# Substitutions in a nanobody directed at a Rieske protein

The target is a Rieske (2Fe-2S) protein from Actinomycetota.

Target sequence: MSTDNMVDVARAGDLAPNSALKVEVEGHDIALVRCDDGVFAIGNRCSHADVDLSEGEVDGCALECWLHGSQFDLRTGQPLSLPALEPVPTYRVEIVGGGDDARILIDPTPQPTAAHE

Starting nanobody, numbered sequentially along the chain: QVQLQESGGGLVQPGGSLRLSCAASGFTVSDRPMGWFRQAPGKEREFVAASLEVLGLTNYADSVKGRFTISTDNAKNTVYLQMNSLNSGDTAVYYCAAQGRFSGSISPPGNYDYWGQGTQVTVSS

A model of the two together, with the target as the first chain:
């Protein structure tokens, strides 16, 4: 039921520690990011500027846009620093198999965005 | 059937060290996220440390980073938590946990399906 839309996008061994990889899934441009807490998928467009987030720096479990330095929380897509004010979408990730040959799957349906107050 | 058995808790003076063990059966500890969580009386259960060895993932709560180390012994199918420089804030029941299916993050307790019974760690002056 919950896994019907999962798309195989990468081998785990191709995603280096503390790095990001651009993937395209059913027309969605997605940054696939590895940090110490896991593997995450967020929209690849910085919400403040029209640049690829996958070209940014992984800082803890945040991804920093290279142009103006806005950081986004990998778990929620929420901006953690100015100038970005709007979240980026997040996508459900699963990993199947083990070791470097494990497969990374993404559901291209964006997860619900938590309300900001 | 998955089973987790913690051991190694006890009473220790501030600044002391303990090593907790979690013996696992029914799965291979290197193949899925393994975590340590703790709960002090009257408080919510909190994340301490977790690892997924086959993907090289390791994460620690900020309050223990630099003092605690999670590790595995694959021959014994056992996960350890080495706790150094203990203080009174570390007093809690410590739980070993395992995820059934990896879902992206290794730190949230809600991602963990299997839990041990807990072992008490008490740091007293």
């Amino acid at each position: 039921m919950s896994t019907d839309n999962m798309v195989d996008v990468a081998r785990a061994g191709d995603l280096a520690p503390n790095s990001a990889l651009k993937v395209e899934v059913e027309g969605h441009d997605i940054a696939l990011v590895r940090c110490d807490d896991g593997v995450f998928a967020i929209g690849n467009r910085c919400s403040h500027a029209d640049v690829d987030l996958s070209e940014g720096e992984v800082d803890g479990c945040a991804l920093e846009c290279w142009l103006h330095g806005s950081q986004f929380d990998l778990r929620t897509g929420q901006p953690l620093s100015l100038p970005a004010l709007e979240p980026v979408p997040t996508y459900r990730v699963e990993i199947v198999g083990g070791g470097d040959d494990a497969r990374i799957l993404i559901d291209p349906t964006p997860q619900p965005t938590a309300a900001h107050e | 059937q998955v089973q987790l058995q913690e051991s190694g808790g006890g009473l220790v003076q501030p600044g002391g060290s303990l090593r907790l063990s979690c013996a696992a059966s029914g799965f291979t500890v290197s193949d899925r996220p393994m975590g340590w969580f703790r709960q002090a009386p009257g408080k919510e259960r909190e994340f301490v440390a977790a690892s997924l060895e086959v993907l090289g993932l390791t994460n620690y709560a900020d309050s223990v980073k630099g003092r605690f180390t999670i590790s595995t012994d694959n021959a014994k199918n056992t996960v350890y938590l080495q706790m150094n420089s203990l203080n009174s804030g570390d007093t809690a029941v410590y739980y070993c946990a395992a995820q059934g299916r990896f879902s992206g993050s290794i730190s949230p307790p809600g991602n963990y399906d299997y839990w041990g019974q807990g072992t008490q760690v008490t740091v007293s002056s």

Each effect reported here rests on how a structure prediction model scores the interface, so structures and outcomes alike are computed rather than measured.

## Where CDR3 and CDR2 meet the target's strands

The first design carries F102I in CDR3 and is predicted to bind worse than the starting nanobody. The binder's Phe102 lies against Ile95, on one of the target's strands. Isoleucine is also hydrophobic, but it branches close to the backbone and lacks the reach and flat face of a ring. The variant cannot be placed on the target with confidence, so its contacts are unknown, although the result suggests that hydrophobicity alone is not enough here. The starting sequence remains the incumbent, the best design so far.

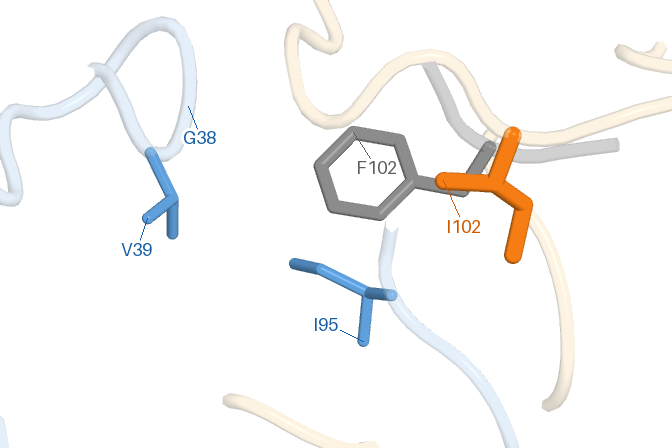
F102I near target Gly38, Val39 and Ile95, with the variant laid onto the earlier pose; in the close-ups the old side chain is gray, the new one orange and the target's residues blue. The close-ups each come from a single predicted structure, whose polar contacts are dashed; the text goes by what most predictions agree on, which may be fewer bonds.

The next design combines L57M in CDR2 with R101K in CDR3, and computed binding goes up. The binder's Met57 rests against target Arg34 and Gly38, as leucine did, and its Lys101 preserves the salt bridge that arginine made with target Glu94. An unbranched methionine may settle more easily on this surface, while lysine keeps the positive charge that complements the glutamate. Since the partners are unchanged, the contacts do not explain the gain, and neither substitution can be credited alone. Both pass into the new incumbent.

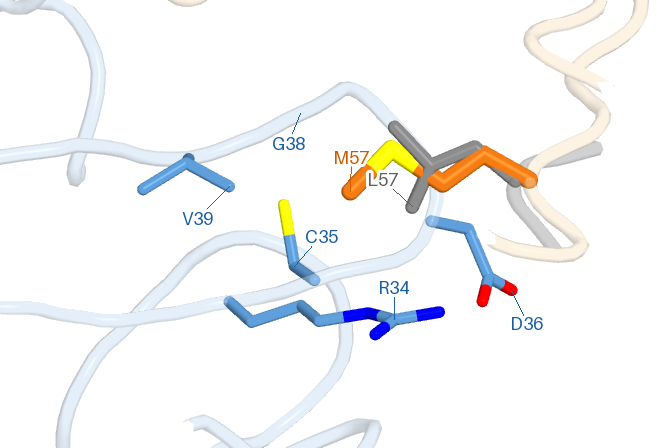
L57M beside target Arg34, Cys35, Asp36, Gly38 and Val39.

A design with T58L in CDR2 and F102M in CDR3 is inferior by the score. In the incumbent, the binder's Phe102 covers target Gly38, Val39 and Ile95. Methionine keeps only Ile95, with which it also forms a backbone hydrogen bond. Further main-chain bonds appear between binder Leu58 and target Asp36, which threonine only grazed, and between binder Gly104 and target Val93. Meanwhile binder Ser107 loses its backbone bond to target Asp37. The new bonds seem not to repay the losses, though either substitution could be responsible, and neither is kept.

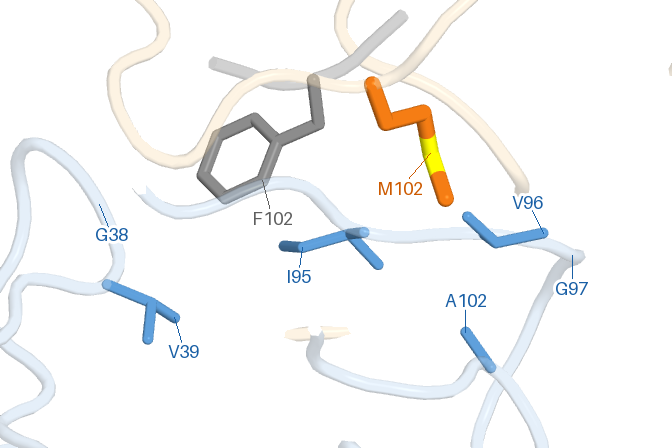
F102M with target Gly38, Val39, Ile95, Val96, Gly97 and Ala102.

## CDR1, the CDR2 turn and position 100

D31E, in CDR1, is predicted to be tolerated, with essentially no change from the incumbent. The binder's Asp31 only brushes Gly97 in a target loop, and glutamate finds no lasting partner. Lengthening an acidic side chain at the rim probably matters little when the charge has nothing to pair with. Asp31 stays.

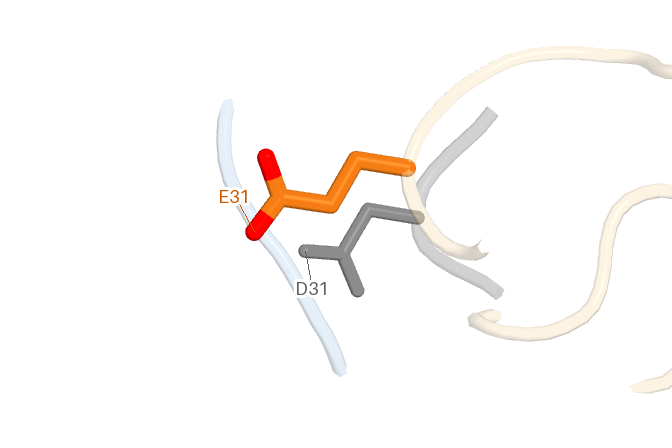
D31E, with no target residue close enough to be drawn.

With L55N in CDR2 and G100Y in CDR3, computed binding goes down. In the incumbent, the backbone of binder Leu55 is hydrogen-bonded to target Arg34, while binder Gly100 makes no consistent contact. The variant has no reliable pose to inspect. Asparagine may be too polar for a spot where leucine met target Ile95 in the starting model, or a bulky tyrosine may disturb CDR3. The two effects cannot be separated, and the pair is dropped.

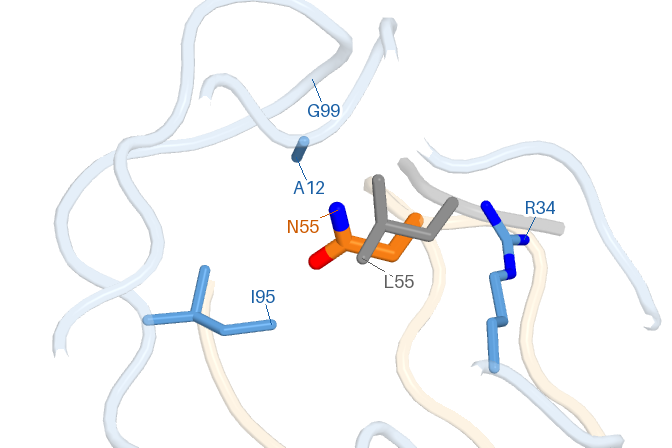
L55N among target Ala12, Arg34, Ile95 and Gly99.

G100H on its own leaves the design about level with the incumbent by the score. Neither glycine nor histidine at this binder position engages the target steadily. The loop can apparently accept a ring here, which casts some suspicion on L55N in the previous design, although histidine is not tyrosine. The incumbent keeps Gly100.

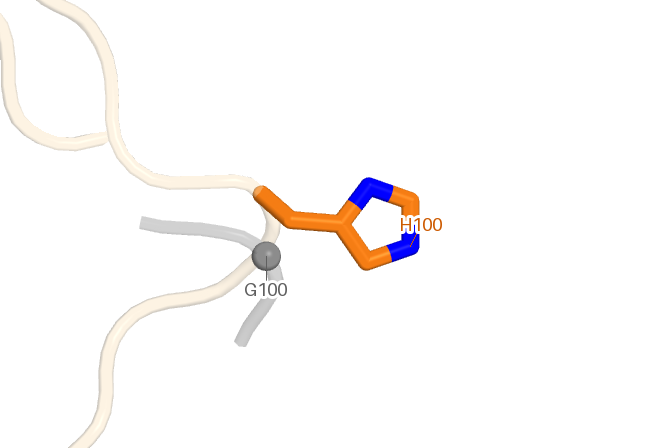
G100H, which has no target residue near enough to appear.

The CDR2 substitution G56P is predicted to be advantageous. The binder's Gly56 makes only glancing contact with target Arg34, whereas Pro56 forms a backbone hydrogen bond to it. Proline has no amide hydrogen to donate, so its carbonyl oxygen must be the acceptor. A reasonable inference is that the ring restricts a flexible turn and holds this carbonyl toward the arginine. As the only substitution in the design, G56P can take the credit, and it joins the incumbent.

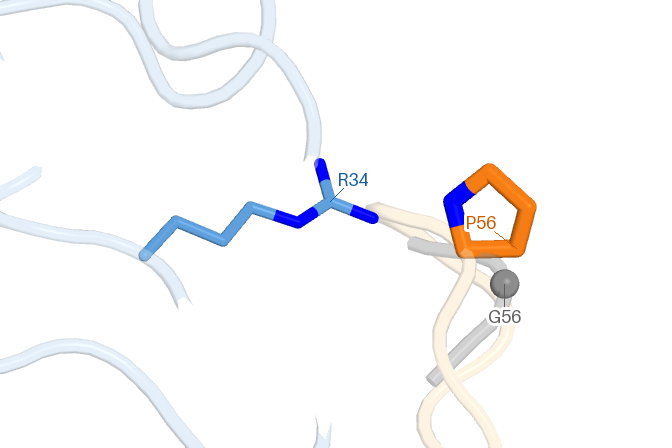
G56P next to target Arg34.

## CDR3 along the target's Asp37 to Phe40 segment

The design with F102Y, S105T and P108S, all in CDR3, is superior by the score. The binder's Tyr102 keeps the ring's contacts with target Gly38, Val39 and Ile95, and touches Val93 in place of Glu94. It also makes a hydrogen bond to the backbone of Val39, presumably through its hydroxyl. Tyrosine suits such a site because it can cover nonpolar groups while satisfying a polar main-chain atom.

At binder position 105, serine was hydrogen-bonded to target Asp37 and touched Phe40. Threonine, with its extra methyl group, gives up that bond and nestles against Asp37, Phe40 and Arg75. Binder position 108 has no stable contact as either proline or serine. Elsewhere, binder Met57 extends onto target Asp36 and Asp37, and binder Gly104 loses its main-chain bond to target Val39. The gain belongs to the three substitutions as a group, and all are carried forward.

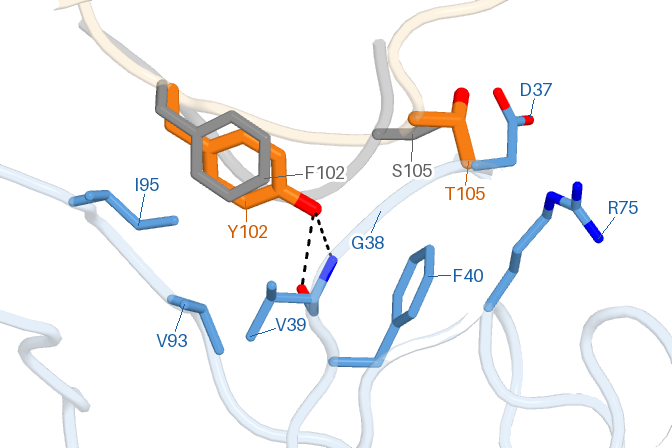
F102Y and S105T with target Asp37, Gly38, Val39, Phe40, Arg75, Val93 and Ile95.

Pairing Q99G with Y102M, both in CDR3, is predicted to be severely damaging. Binder position 99 stays clear of the target in both forms. The binder's Met102 touches target Ile95 and bonds to its backbone, but gives up Gly38, Val39, Val93 and the hydrogen bond to Val39. CDR2 is affected too: binder Leu55 exchanges target Ala12 for Ile95, and binder Val54 leaves target Ala102. Loss of the ring is a plausible cause, though the added glycine could also loosen the loop. The incumbent stands.

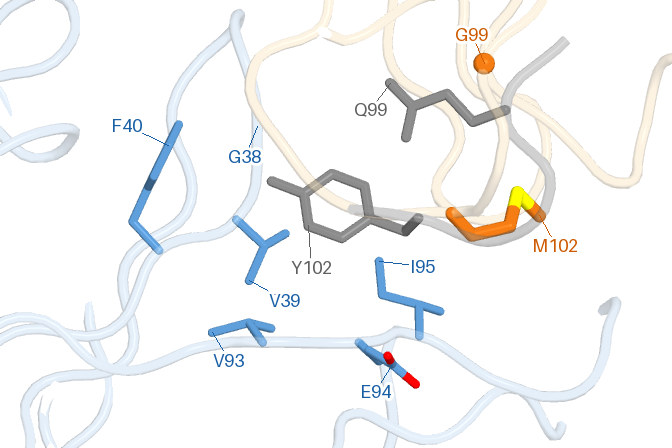
Y102M and Q99G, shown with target Gly38, Val39, Phe40, Val93, Glu94 and Ile95.

## The surface around the target's Val39 and Ile95

The CDR2 design L52R is predicted to bind far worse. The binder's Leu52 has only marginal contact with target Ile95, and the arginine variant yields no dependable pose. A long, charged side chain may crowd this nonpolar patch or lose its hydration without finding a counter-charge. Even a residue with little direct contact can therefore be hard to replace, and Leu52 is retained.

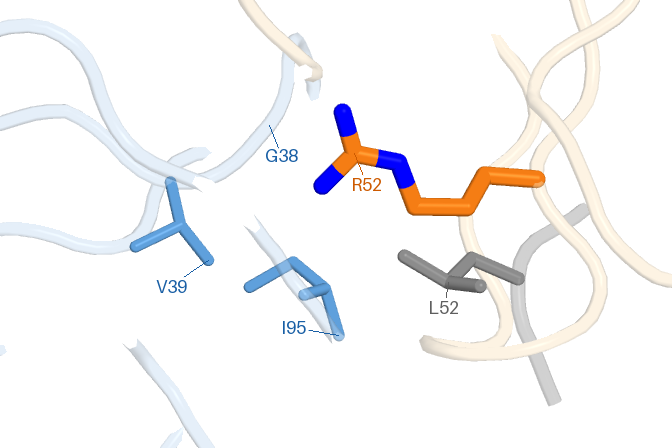
L52R near target Gly38, Val39 and Ile95.

When P33L in CDR1 accompanies Y102M, computed binding falls steeply. Binder position 33 makes no steady contact before or after, and Met102 is again confined to target Ile95, through packing and a backbone hydrogen bond. In CDR2, Leu55 picks up target Ile95 but loses its bond to Arg34, and Met57 withdraws from target Asp36 and Asp37. A new hydrogen bond from binder Asn59 to the backbone of target Asp36 appears to be poor compensation. Neither substitution is adopted.

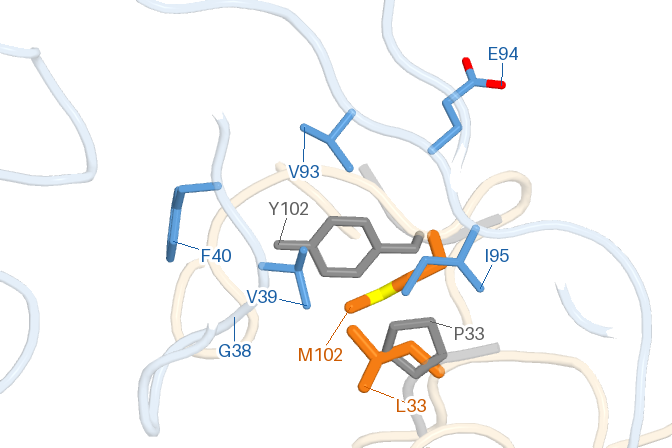
Y102M and P33L, with target Gly38, Val39, Phe40, Val93, Glu94 and Ile95 drawn.

Y102I alone is far inferior by the score. Isoleucine contacts target Ile95 and bonds to its main chain, but the tyrosine's interactions with Gly38, Val39 and Val93 disappear. Binder Val54, Leu55 and Met57 also lose their respective contacts with target Ala102, Val39 and Asp36. This design isolates position 102, and it suggests that the ring helps to seat CDR2 as well as making contacts of its own. Tyr102 is kept.

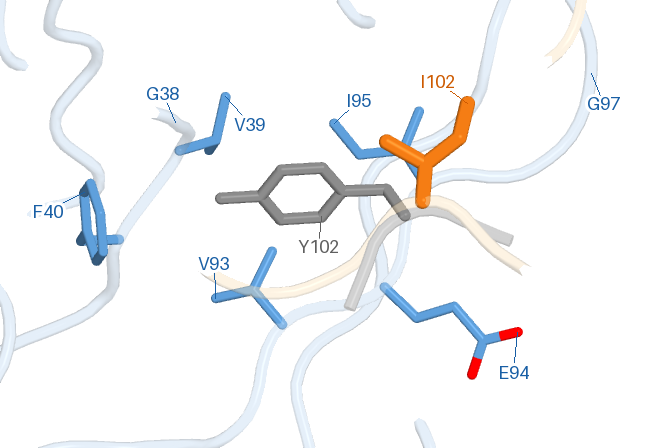
Y102I with target Gly38, Val39, Phe40, Val93, Glu94, Ile95 and Gly97.

The single substitution Y102N is predicted to be highly damaging. Asparagine can form hydrogen bonds, but it is much shorter than tyrosine and offers little nonpolar surface to target Val39, Val93 and Ile95. No trustworthy pose emerges, so the explanation is tentative: polarity without a ring seems to serve no better than an aliphatic chain does. The incumbent is unchanged.

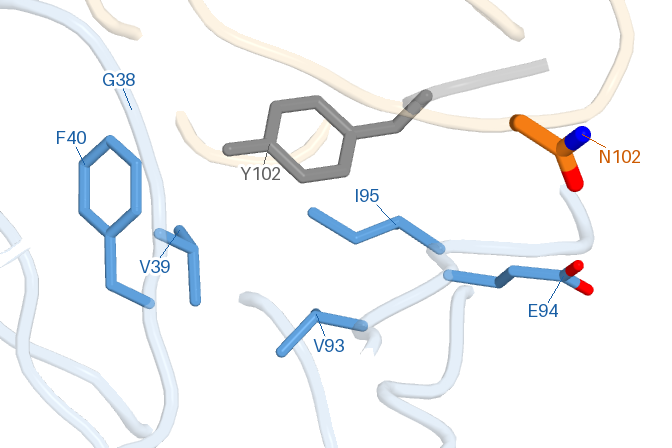
Y102N laid onto the earlier design's pose, beside target Gly38, Val39, Phe40, Val93, Glu94 and Ile95.

A design combining P33L, G100T and Y102M is predicted to bind much worse than the incumbent. The binder's Leu33 and Thr100, like the residues they replace, have no persistent partner on the target. Met102 touches only target Ile95, this time without the backbone bond. Binder Leu55 gains Ile95, while Met57 again loses target Asp36 and Asp37. Adding threonine does not rescue the earlier pair, and all three are discarded.

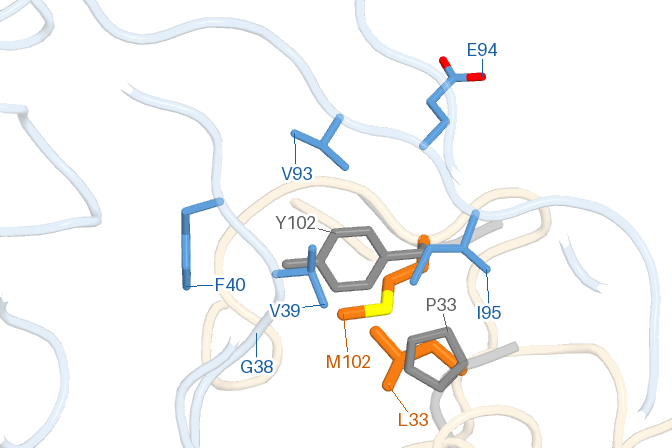
Y102M and P33L near target Gly38, Val39, Phe40, Val93, Glu94 and Ile95.

For Y102M together with P109L in CDR3, computed binding drops sharply. The binder's Pro109 has no regular contact with the target, but it may help to shape the loop. This design thus removes both a backbone restraint and the ring that spans the target's strands. Its placement is too uncertain to show which loss matters more, and it is set aside.

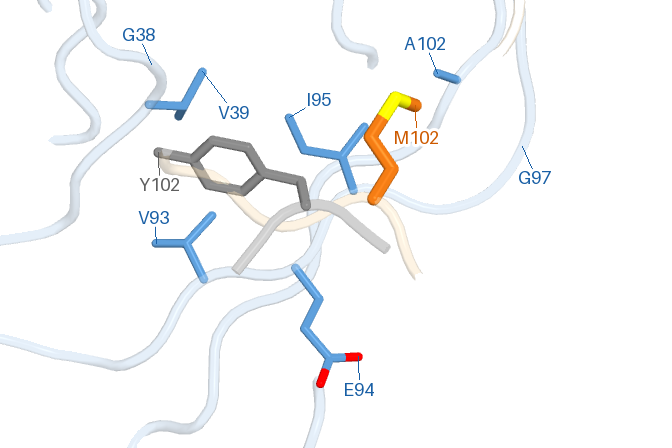
Y102M among target Gly38, Val39, Val93, Glu94, Ile95, Gly97 and Ala102.

The design with Y102M and Y112F, also in CDR3, is greatly inferior by the score. Binder position 112 does not engage the target with either ring. Met102 reaches target Gly38 as well as Ile95, but still misses Val39 and Val93. Binder Gly104 regains its main-chain bond to target Val39, while Thr105 loses contact with target Asp37. Methionine is never tested alone at position 102, yet every design containing it fares worse whatever accompanies it, which points to the missing ring as the shared cause. The incumbent holds.

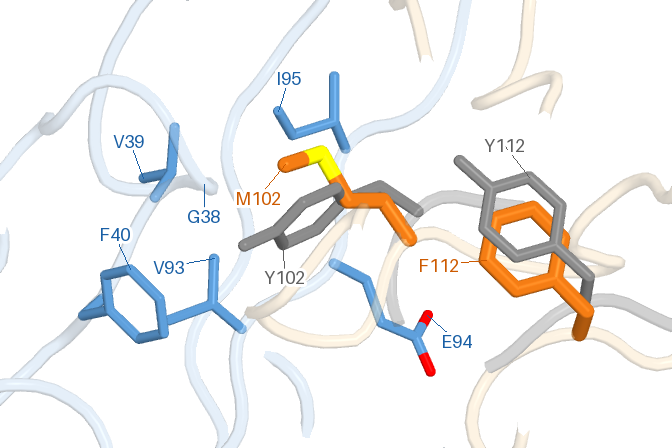
Y102M and Y112F, with target Gly38, Val39, Phe40, Val93, Glu94 and Ile95.

## The resulting complex

The best design overall carries G56P, L57M, R101K, F102Y, S105T and P108S. It is predicted to bind far better than the starting nanobody, with moderate confidence in the modelled interface.

Its sequence is: QVQLQESGGGLVQPGGSLRLSCAASGFTVSDRPMGWFRQAPGKEREFVAASLEVLPMTNYADSVKGRFTISTDNAKNTVYLQMNSLNSGDTAVYYCAAQGKYSGTISSPGNYDYWGQGTQVTVSS

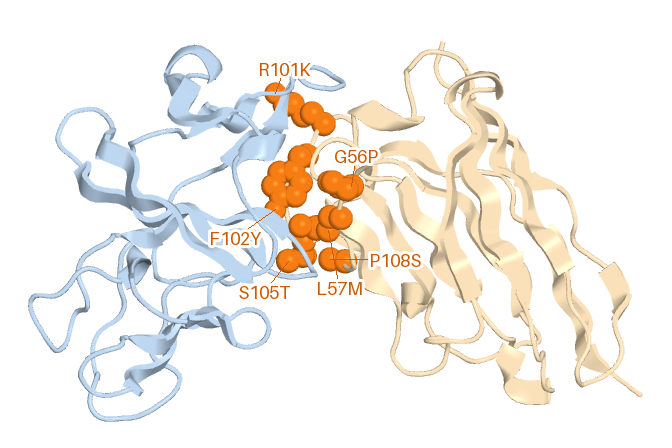
The whole final complex, with the target pale blue, the binder pale orange and the side chains that differ from the start as orange spheres.

## What this target asks of a binder

The predictions favor, most clearly, an aromatic ring at binder position 102, lying across target Gly38, Val39, Val93 and Ile95. The best design uses tyrosine, which adds a hydrogen bond to the Val39 backbone. Beside it, a positive side chain at 101 pairs with target Glu94, and threonine at 105 fits against target Asp37, Phe40 and Arg75. Target Asp37 also makes hydrogen bonds with binder Asn59, Ser107 and the backbone of Ile106, although no substitution tests these positions.

In CDR2, the predictions favor proline at 56, whose backbone joins that of Leu55 in bonding to target Arg34. Nonpolar side chains surround it: Val54 meets target Gly98 and Ala102, Leu55 meets Ala12 and Val39, and Met57 lies along Arg34 and Asp36 to Gly38. Conservative change at binder position 31 and histidine at 100 offer no computed benefit. The changes to avoid are arginine at 52, possibly a polar residue at 55, and above all an aliphatic or small polar side chain in place of the ring at 102.